Editing an antibody against a phosphopantetheine binding protein

The target is a phosphopantetheine binding protein from Actinomycetes: MWDEQFEELLRRYLPFLSPEDPIEGDTRLRDFGLDSLGMVELLAQLEAAYDVRFVDDALTLETFETPDVLWKTLQSFK

The starting antibody Fv, numbered sequentially along each chain, is: VH: QVQLVQSGAEVKKPGASVKVSCKAFGYTFTTYLIHWVRQAPGQGLEWVGWIYPGYNLKRYAQKFQGRVTMTRDTSISTAYMELSRLRSDDTAVYYCARLQKGPHAALDSWGQGTMVTVSS VL: DIQMTQSPSSVSASVGDRVTIACQASQYIDDKLNWYQQRPGKAPQLLIYAADTLHSGVPSRFSGSGSGTDFTLTINSLQPEDFATYYCQQGYNDIATFGGGTKLEIK

Predicted starting complex, target first:
């Protein structure tokens, strides 16, 4: 389960998700408005917030399918 | 200010590969997407794909899936597009272009183009 | 898939004329419509983004309008340097789809 900081950052890039709705581990992020520009900005925010650096070829478009996949990937760089 | 400078013209035989480079100047290379767009002689513009150099994320047009590879070298601010198993209908000018920041997905700076000619 | 249809495919006009070029999307794209000018032998250049916003350095005789599916590029008081091909491009779905182009020829 991810922390509050991750959830706050992620919600910034999901414009189609209602503020009252929960983010589930299998939420399809692109269905709720995460696009290529949002992915770029989200990655920069995550690197800054968690003091991590994503290495070359560590990320694919599948990394952004769901919060569970994204969180697991982020944790692997801590 | 912002400038994209591409490698020179290439002449290739069918079945070969070509790798076109696009060197960026005047901005932070890793924070903007680069699109690749081609134009066959006398024809319109056709999207090939994009790369995000900061995290090496990519998307290819379905037509080119399996034949195109987009890479970059961030130490020299250079993006690359490689197209394999070339056919005569791959003859085109290949452009790199930078995606403008913001929600409208406009290509605000273009390289000069690289002519790739595929002939027997 | 989003298809972009431009009309006309070519137009002849005189210096000083007003020219209008149409672009139609096969589905709703909000205002995510951009216009490019390509002079012969040169790379395309951004003219208008977000349907109606002039890119930096573009002369005010160029204007854009529309939203949803129907968009228009207008050139007021055509100049000799405006001889070029014009392309629309949608930016709605993370890919770039271009219209077929409109070649503007000066009589």
């Amino acid at each position: 389960m991810w922390d509050e900081q991750f959830e706050e950052l992620l919600r910034r890039y999901l414009p189609f998700l209602s503020p009252e709705d929960p983010i589930e581990g299998d939420t399809r992020l692109r269905d709720f408005g995460l696009d290529s520009l949002g992915m770029v900005e989200l990655l920069a925010q995550l690197e800054a917030a968690y003091d991590v650096r994503f290495v070359d070829d560590a990320l694919t478009l599948e990394t952004f399918e769901t919060p569970d996949v994204l969180w697991k990937t982020l944790q692997s760089f801590k | 200010q912002v400038q994209l400078v591409q490698s020179g013209a290439e002449v290739k035989k069918p079945g070969a590969s070509v790798k076109v480079s696009c060197k960026a100047f005047g901005y932070t290379f890793t924070t903007y997407l680069i699109h690749w767009v081609r134009q066959a002689p006398g024809q319109g513009l056709e999207w090939v794909g994009w790369i995000y150099p900061g995290y090496n994320l990519k998307r290819y047009a379905q037509k080119f899936q399996g034949r195109v590879t987009m890479t970059r070298d961030t130490s020299i601010s250079t993006a690359y597009m490689e197209l394999s198993r070339l056919r005569s209908d791959d003859t085109a000018v290949y452009y790199c272009a930078r995606l403008q920041k913001g929600p409208h997905a406009a290509l605000d700076s273009w390289g000069q183009g690289t002519m790739v000619t595929v002939s027997s | 898939d989003i298809q972009m249809t431009q009309s006309p495919s070519s137009v002849s006009a005189s210096v000083g004329d007003r020219v209008t070029i149409a672009c139609q999307a096969s589905q709703y794209i909000d205002d995510k419509l951009n216009w490019y000018q390509q002079r012969p032998g040169k790379a395309p250049q951004l003219l208008i983004y977000a349907a109606d916003t002039l890119h930096s350095g573009v002369p005010s005789r160029f204007s854009g309008s529309g939203s949803g599916t129907d968009f228009t590029l207008t050139i007021n008081s055509l100049q000799p340097e405006d001889f070029a091909t014009y392309y629309c491009q949608q930016g709605y779905n993370d890919i770039a789809t271009f219209g077929g182009g409109t070649k503007l020829e000066i009589k």

Every structure and binding effect described here is computed, and nothing has been measured.

What does heavy-chain p.Asn56Ser do in CDR-H2? The predicted effect is neutral, so the starting design remains the running best. Asn56 hydrogen-bonds to the target's Asp57, whereas the shorter serine only grazes the target's Asp56. That hydrogen bond seems to contribute little.

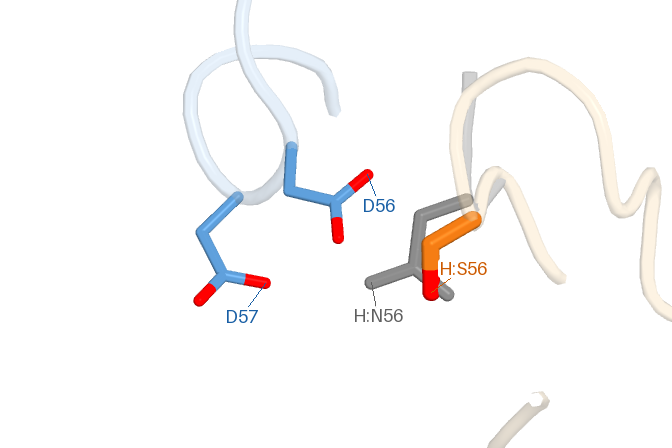
Heavy-chain p.Asn56Ser is shown with the old side chain in gray, the new one in orange, and target Asp56 and Asp57 in blue. In every panel, a dashed line is a polar contact in that particular model; the text goes by what most predictions agree on, which may be fewer bonds.

How does the neighboring heavy-chain edit p.Leu57Phe fare? It is predicted to diminish binding and is dropped. Leucine rests against the target's Leu59, Thr60 and Phe64, a largely hydrophobic patch. With phenylalanine the complex cannot be modelled reliably, so it is only an inference that the rigid ring is too bulky here.

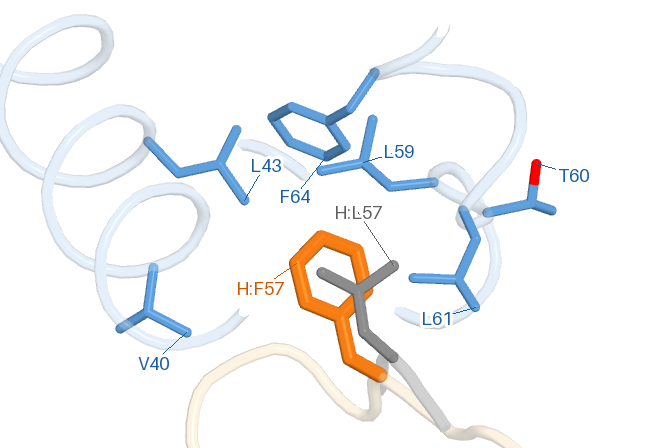
Heavy-chain p.Leu57Phe appears among target residues including Leu59, Thr60 and Phe64.

What about heavy-chain p.Asn56His/p.Arg59Tyr, both in CDR-H2? The pair is computed to be unfavorable. In the running best, Asn56 bonds to target Asp57 and Arg59 lies against target Leu61. The variant's placement is uncertain, and neither new ring can be blamed alone.

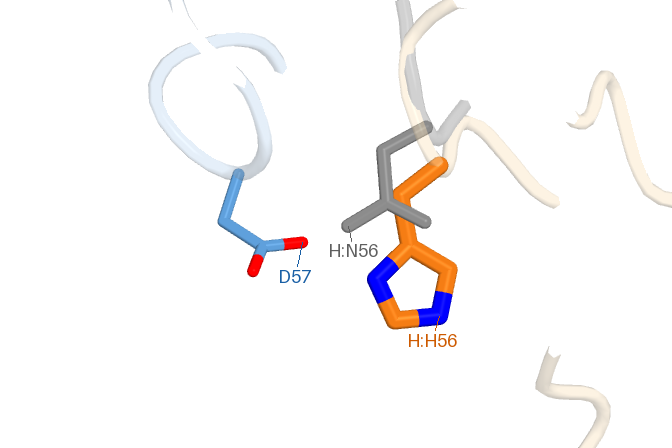
Heavy-chain p.Asn56His is drawn beside target Asp57.

What happens with heavy-chain p.Thr31Asp/light-chain p.Asp30Tyr, in CDR-H1 and CDR-L1? Predicted binding hardly changes, and neither edit is kept. Heavy-chain position 31 gives up a faint touch on target Val40, while light-chain position 30 acquires one on target Phe16. Elsewhere, heavy-chain Trp50 meets target Leu61, and light-chain Asp94 loses its packing against target Asp35 and one hydrogen bond to Ser36. Both edited sites look peripheral.

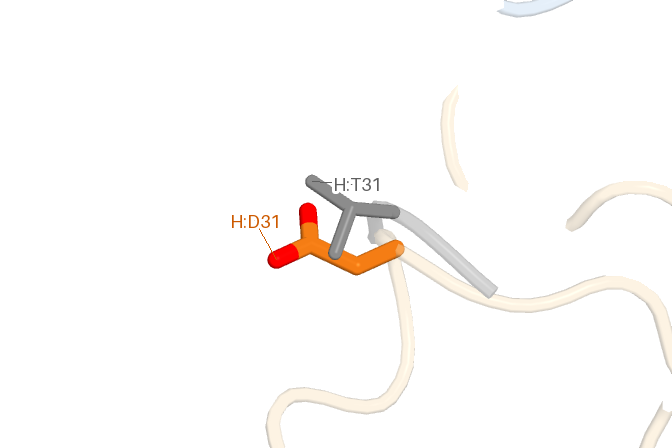
Heavy-chain p.Thr31Asp is shown with no target residue near enough to draw.

How does the complex respond to heavy-chain p.Leu57Trp/light-chain p.Asp94Ser? These edits are predicted to destabilize it. In the running best, Leu57 covers the hydrophobic patch, while Asp94, in CDR-L3, hydrogen-bonds to the side chain and backbone of target Ser36. No dependable arrangement emerges for the variant. Crowding by tryptophan, the shorter reach of serine, or both could be responsible.

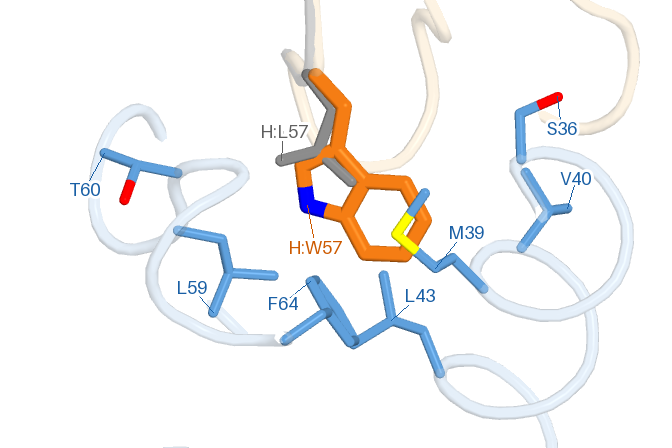
Heavy-chain p.Leu57Trp is overlaid on the earlier design's pose, near target Met39, Leu59, Thr60 and Phe64.

What comes of heavy-chain p.Asn56Ser/p.Ala106Pro? The combination is computed to be neutral, leaving the running best unchanged. This time serine retains the hydrogen bond to target Asp57, and position 106 in CDR-H3 makes no lasting contact as either residue. Heavy-chain Leu33 picks up packing against target Ser36 as light-chain Asp94 loses a bond to it.

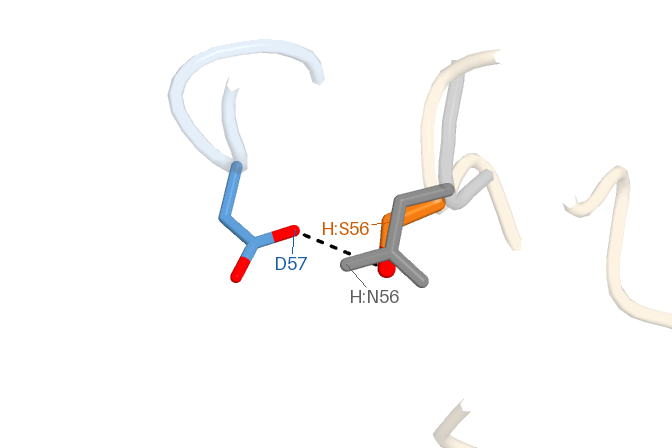
Heavy-chain p.Asn56Ser is seen next to target Asp57.

Where does heavy-chain p.Asn56Gly/p.Gln100Arg lead? The predicted effect is positive, and this variant becomes the running best. Glycine trades the hydrogen bond to target Asp57 for a slight touch, and Arg100 in CDR-H3 brushes target Leu37, where glutamine has no steady partner. Heavy-chain Leu33 and Trp50 gain packing against target Ser36 and Leu61, respectively, although light-chain Asp94 loses its bonds to Ser36 and its contact with target Asp35. Glycine's flexibility may let CDR-H2 settle differently, but the two edits' contributions cannot be separated.

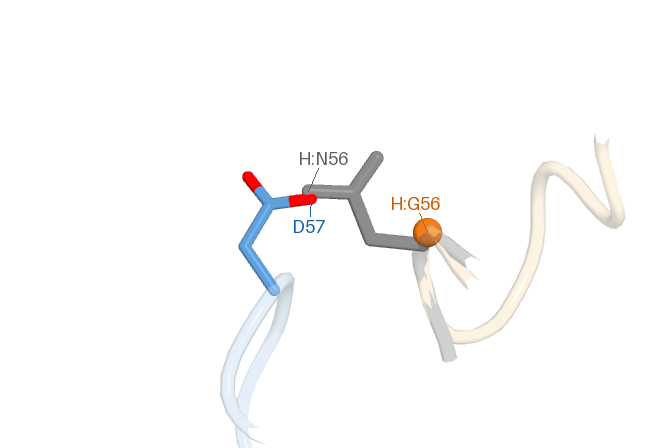
Heavy-chain p.Asn56Gly is pictured with target Asp57.

What follows from heavy-chain p.Trp50Gln/p.Gly54His in CDR-H2? The variant is computed to be strongly unfavorable. Before the edits, Trp50 spans target Ser36 and Leu61, and Gly54 just reaches target Asp56. The new contacts are too uncertain to describe. Losing a broad aromatic surface is a plausible cost, as is adding a side chain where the loop had none.

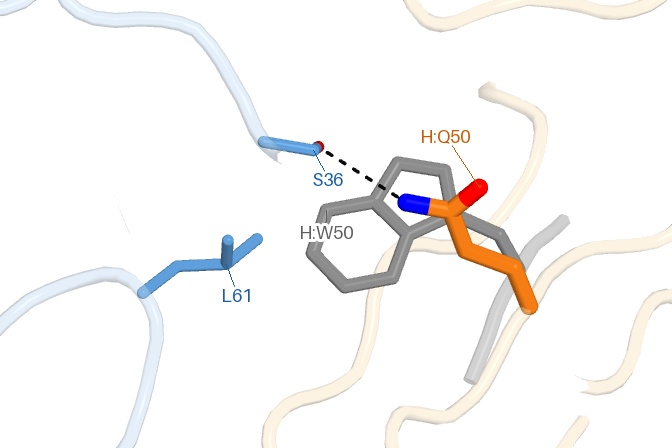
Heavy-chain p.Trp50Gln is displayed with target Ser36 and Leu61.

How does heavy-chain p.Tyr52Ile, in the same loop, play out? It is predicted to boost binding and is carried forward. Isoleucine sits against target Val40 just as tyrosine does, an aliphatic partner for an aliphatic residue. The gains appear elsewhere: heavy-chain Tyr55 hydrogen-bonds to the backbone of target Ala44, and light-chain Asp94 recovers its bond to the backbone of target Ser36. The smaller side chain may allow the antibody to seat a little differently.

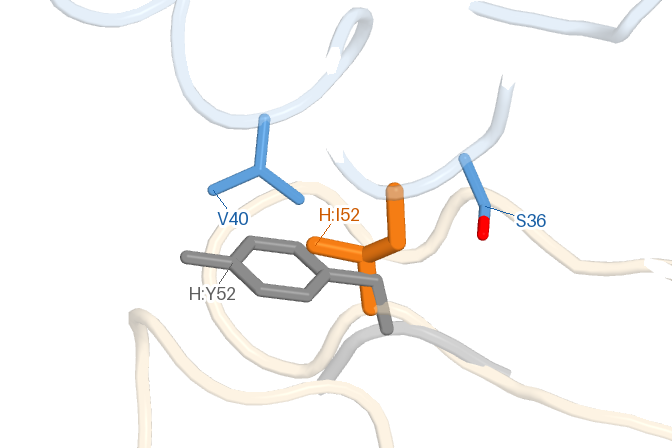
Heavy-chain p.Tyr52Ile is shown alongside target Ser36 and Val40.

What does reversing a CDR-H3 charge with heavy-chain p.Arg100Glu do? It is predicted to stabilize the complex, giving a new running best. Arginine skims target Leu37, while glutamate has no persistent contact. Heavy-chain Leu57 gains target Met39, heavy-chain Leu99 loses target Leu37, and light-chain Asp94 comes close to the like-charged target Asp35. These contacts do not readily explain the improvement.

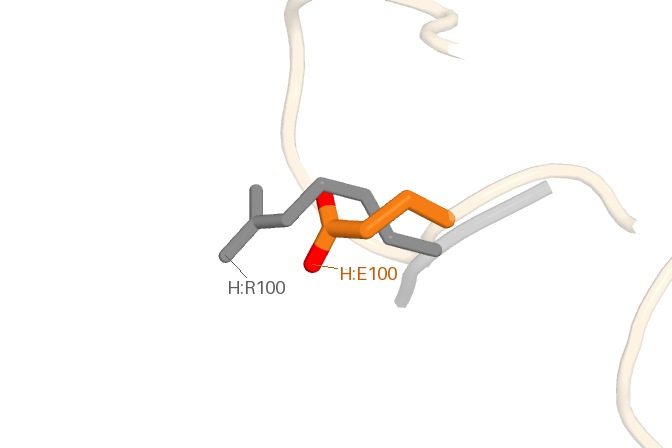
Heavy-chain p.Arg100Glu appears without target residues, as none is close enough.

What is the result of heavy-chain p.Leu33Phe/p.Ile52Tyr? Together they are computed to be favorable, and both enter the running best. In CDR-H1, Leu33 rests against target Ser36, and the larger phenylalanine extends to Val40 as well. The restored Tyr52 keeps the Val40 contact. Heavy-chain Tyr55 joins them there while leaving target Leu59, and heavy-chain Leu57 lets go of target Met39 and Leu61. An aromatic cluster around Val40 may be the benefit. Since isoleucine was preferred at position 52 earlier, the best choice there may depend on its neighbors, though Phe33 is never tested alone.

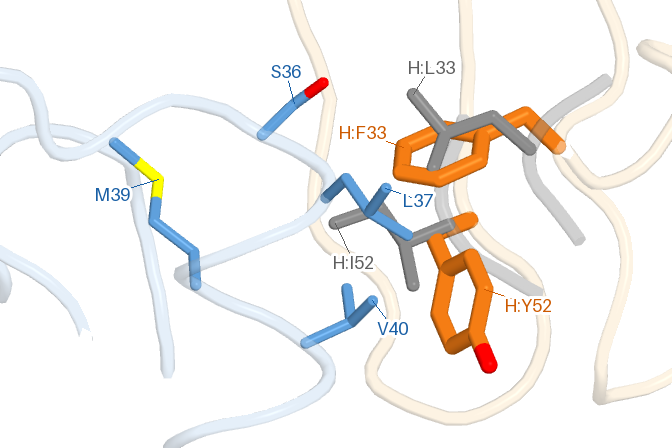
Heavy-chain p.Leu33Phe/p.Ile52Tyr is drawn with target Ser36, Leu37, Met39 and Val40.

What about light-chain p.Asp94Trp? The predicted effect is sharply negative. Despite lying near target Asp35, the aspartate bonds to both the side chain and backbone of target Ser36. Tryptophan spreads across target Leu34, Asp35, Ser36, Met39 and Leu61 and bonds to the Leu34 backbone, but forfeits the Ser36 bonds. Heavy-chain Arg59 also ends up near another positive charge, target Arg30. The wider contact apparently cannot replace a small, well-placed hydrogen-bond acceptor.

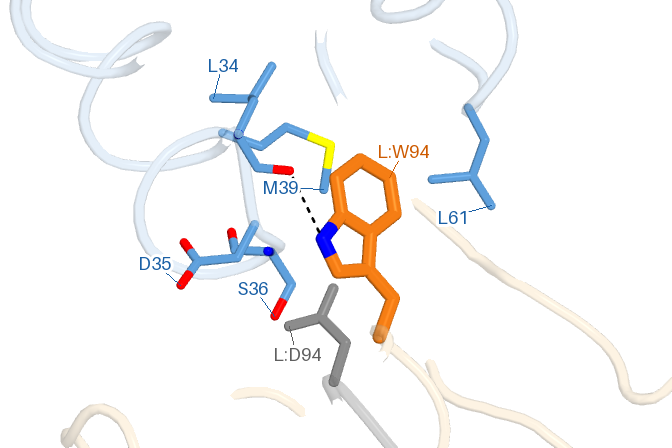
Light-chain p.Asp94Trp is seen with target Leu34, Asp35, Ser36, Met39 and Leu61.

How does heavy-chain p.Tyr55Leu in CDR-H2 turn out? It is predicted to diminish binding greatly. Tyrosine lies across target Val40, Leu43, Glu47 and Phe54 and hydrogen-bonds to Glu47 and the Ala44 backbone. Leucine retains only Leu43, and a new salt bridge from heavy-chain framework Arg72 to target Asp56 does not make up the difference. This site seems to need both the ring and its hydroxyl.

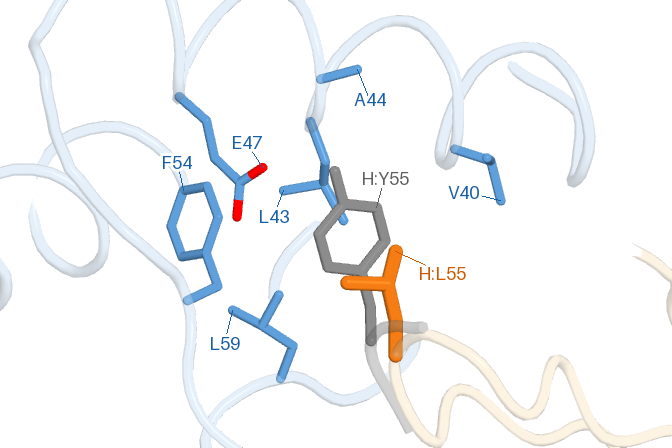
Heavy-chain p.Tyr55Leu is pictured among target Val40, Leu43, Ala44, Glu47, Phe54 and Leu59.

What does heavy-chain p.Lys58Tyr/light-chain p.Asp94His bring? The pair is predicted to destabilize the complex severely. In the running best, Lys58 in CDR-H2 forms a salt bridge with target Asp57, and Asp94 hydrogen-bonds to target Ser36. The variant cannot be placed with any certainty. Tyrosine lacks the charge for that bridge and histidine may fit poorly beside Ser36, so either edit could contribute.

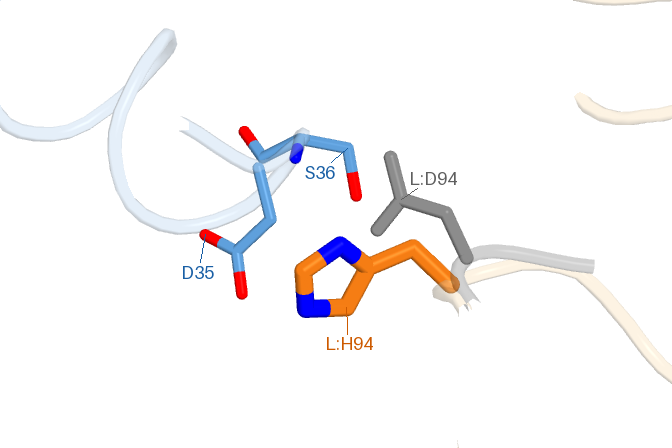
Light-chain p.Asp94His is superimposed on the earlier design's pose, beside target Asp35 and Ser36.

What happens when heavy-chain p.Gly56Ile adds a branched side chain? It is computed to be unfavorable, so glycine stays. Glycine lightly touches target Asp57 and Leu59, whereas isoleucine presses against target Asp56. Heavy-chain Lys58 and Arg72 both lose salt bridges to target Asp57, with Arg72 switching to Asp56. A stiffer, bulkier residue may shift the loop, which fits the earlier tolerance of serine.

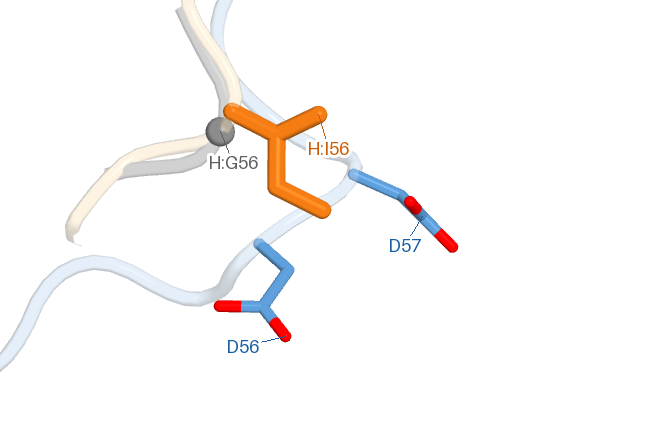
Heavy-chain p.Gly56Ile is shown next to target Asp56 and Asp57.

How does heavy-chain p.Tyr52Asp/p.Leu57Ile in CDR-H2 fare? The predicted effect is strongly negative. Aspartate still meets target Val40, but puts a charge against a nonpolar side chain where tyrosine and isoleucine both serve. Ile57 keeps target Leu59 and Phe64 while exchanging Thr60 for Leu61, and heavy-chain Tyr55 regains target Leu59. Burying the charge is a plausible cost, though the changed branching at position 57 may matter too.

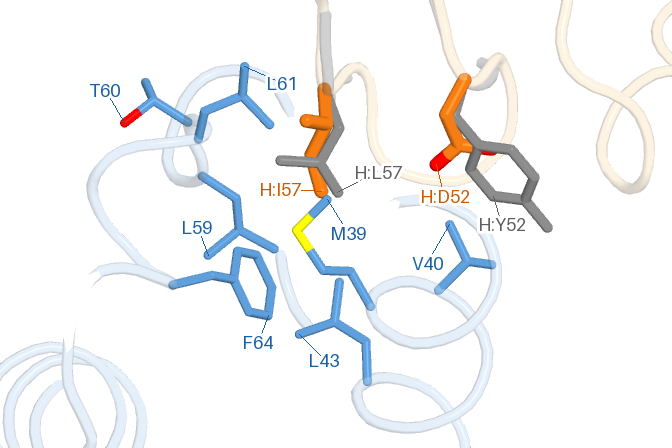
Heavy-chain p.Tyr52Asp/p.Leu57Ile is drawn with target residues including Val40, Leu59, Thr60, Leu61 and Phe64.

The overall best design carries heavy-chain p.Leu33Phe/p.Asn56Gly/p.Gln100Glu, has a confidently modelled interface, and is predicted to bind far better than the start: VH: QVQLVQSGAEVKKPGASVKVSCKAFGYTFTTYFIHWVRQAPGQGLEWVGWIYPGYGLKRYAQKFQGRVTMTRDTSISTAYMELSRLRSDDTAVYYCARLEKGPHAALDSWGQGTMVTVSS VL: DIQMTQSPSSVSASVGDRVTIACQASQYIDDKLNWYQQRPGKAPQLLIYAADTLHSGVPSRFSGSGSGTDFTLTINSLQPEDFATYYCQQGYNDIATFGGGTKLEIK

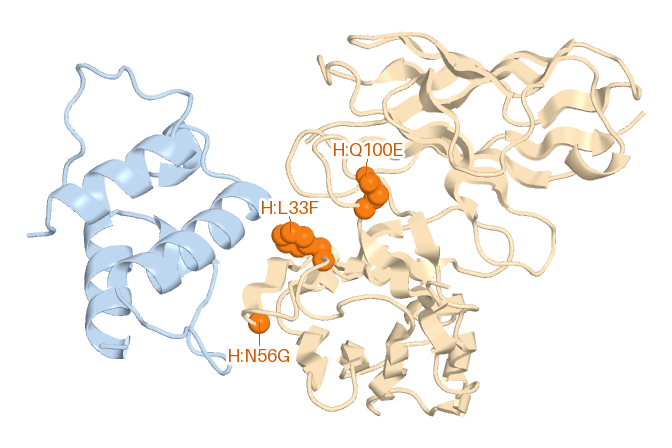
The whole final complex is shown with the target in pale blue, the antibody in pale orange, and the side chains that differ from the start as orange spheres.

Against this target, the predictions favor an interface carried mainly by heavy-chain aromatics. Phe33, Trp50 and Tyr52 cover target Ser36 and Val40, with isoleucine also suiting position 52 when heavy-chain Leu33 is present. Heavy-chain Tyr55 supplies both a ring for packing and hydrogen bonds to target Glu47 and Ala44. Further along the heavy chain, the predictions favor a small residue at 56, leucine at 57 for the patch around target Phe64, Arg59 against target Leu61, and positive charges at 58 and 72 facing target Asp57. Glutamate is preferred to arginine at heavy-chain 100, for reasons the contacts leave open. The light chain contributes through Asp94, a compact hydrogen-bond partner for target Ser36. The changes to avoid, by these predictions, are bulky rings at heavy-chain 57 or light-chain 94, a large side chain at heavy-chain 56 and the loss of heavy-chain Tyr55. Paired edits also caution against replacing heavy-chain Trp50 or Lys58, or placing a charge against target Val40.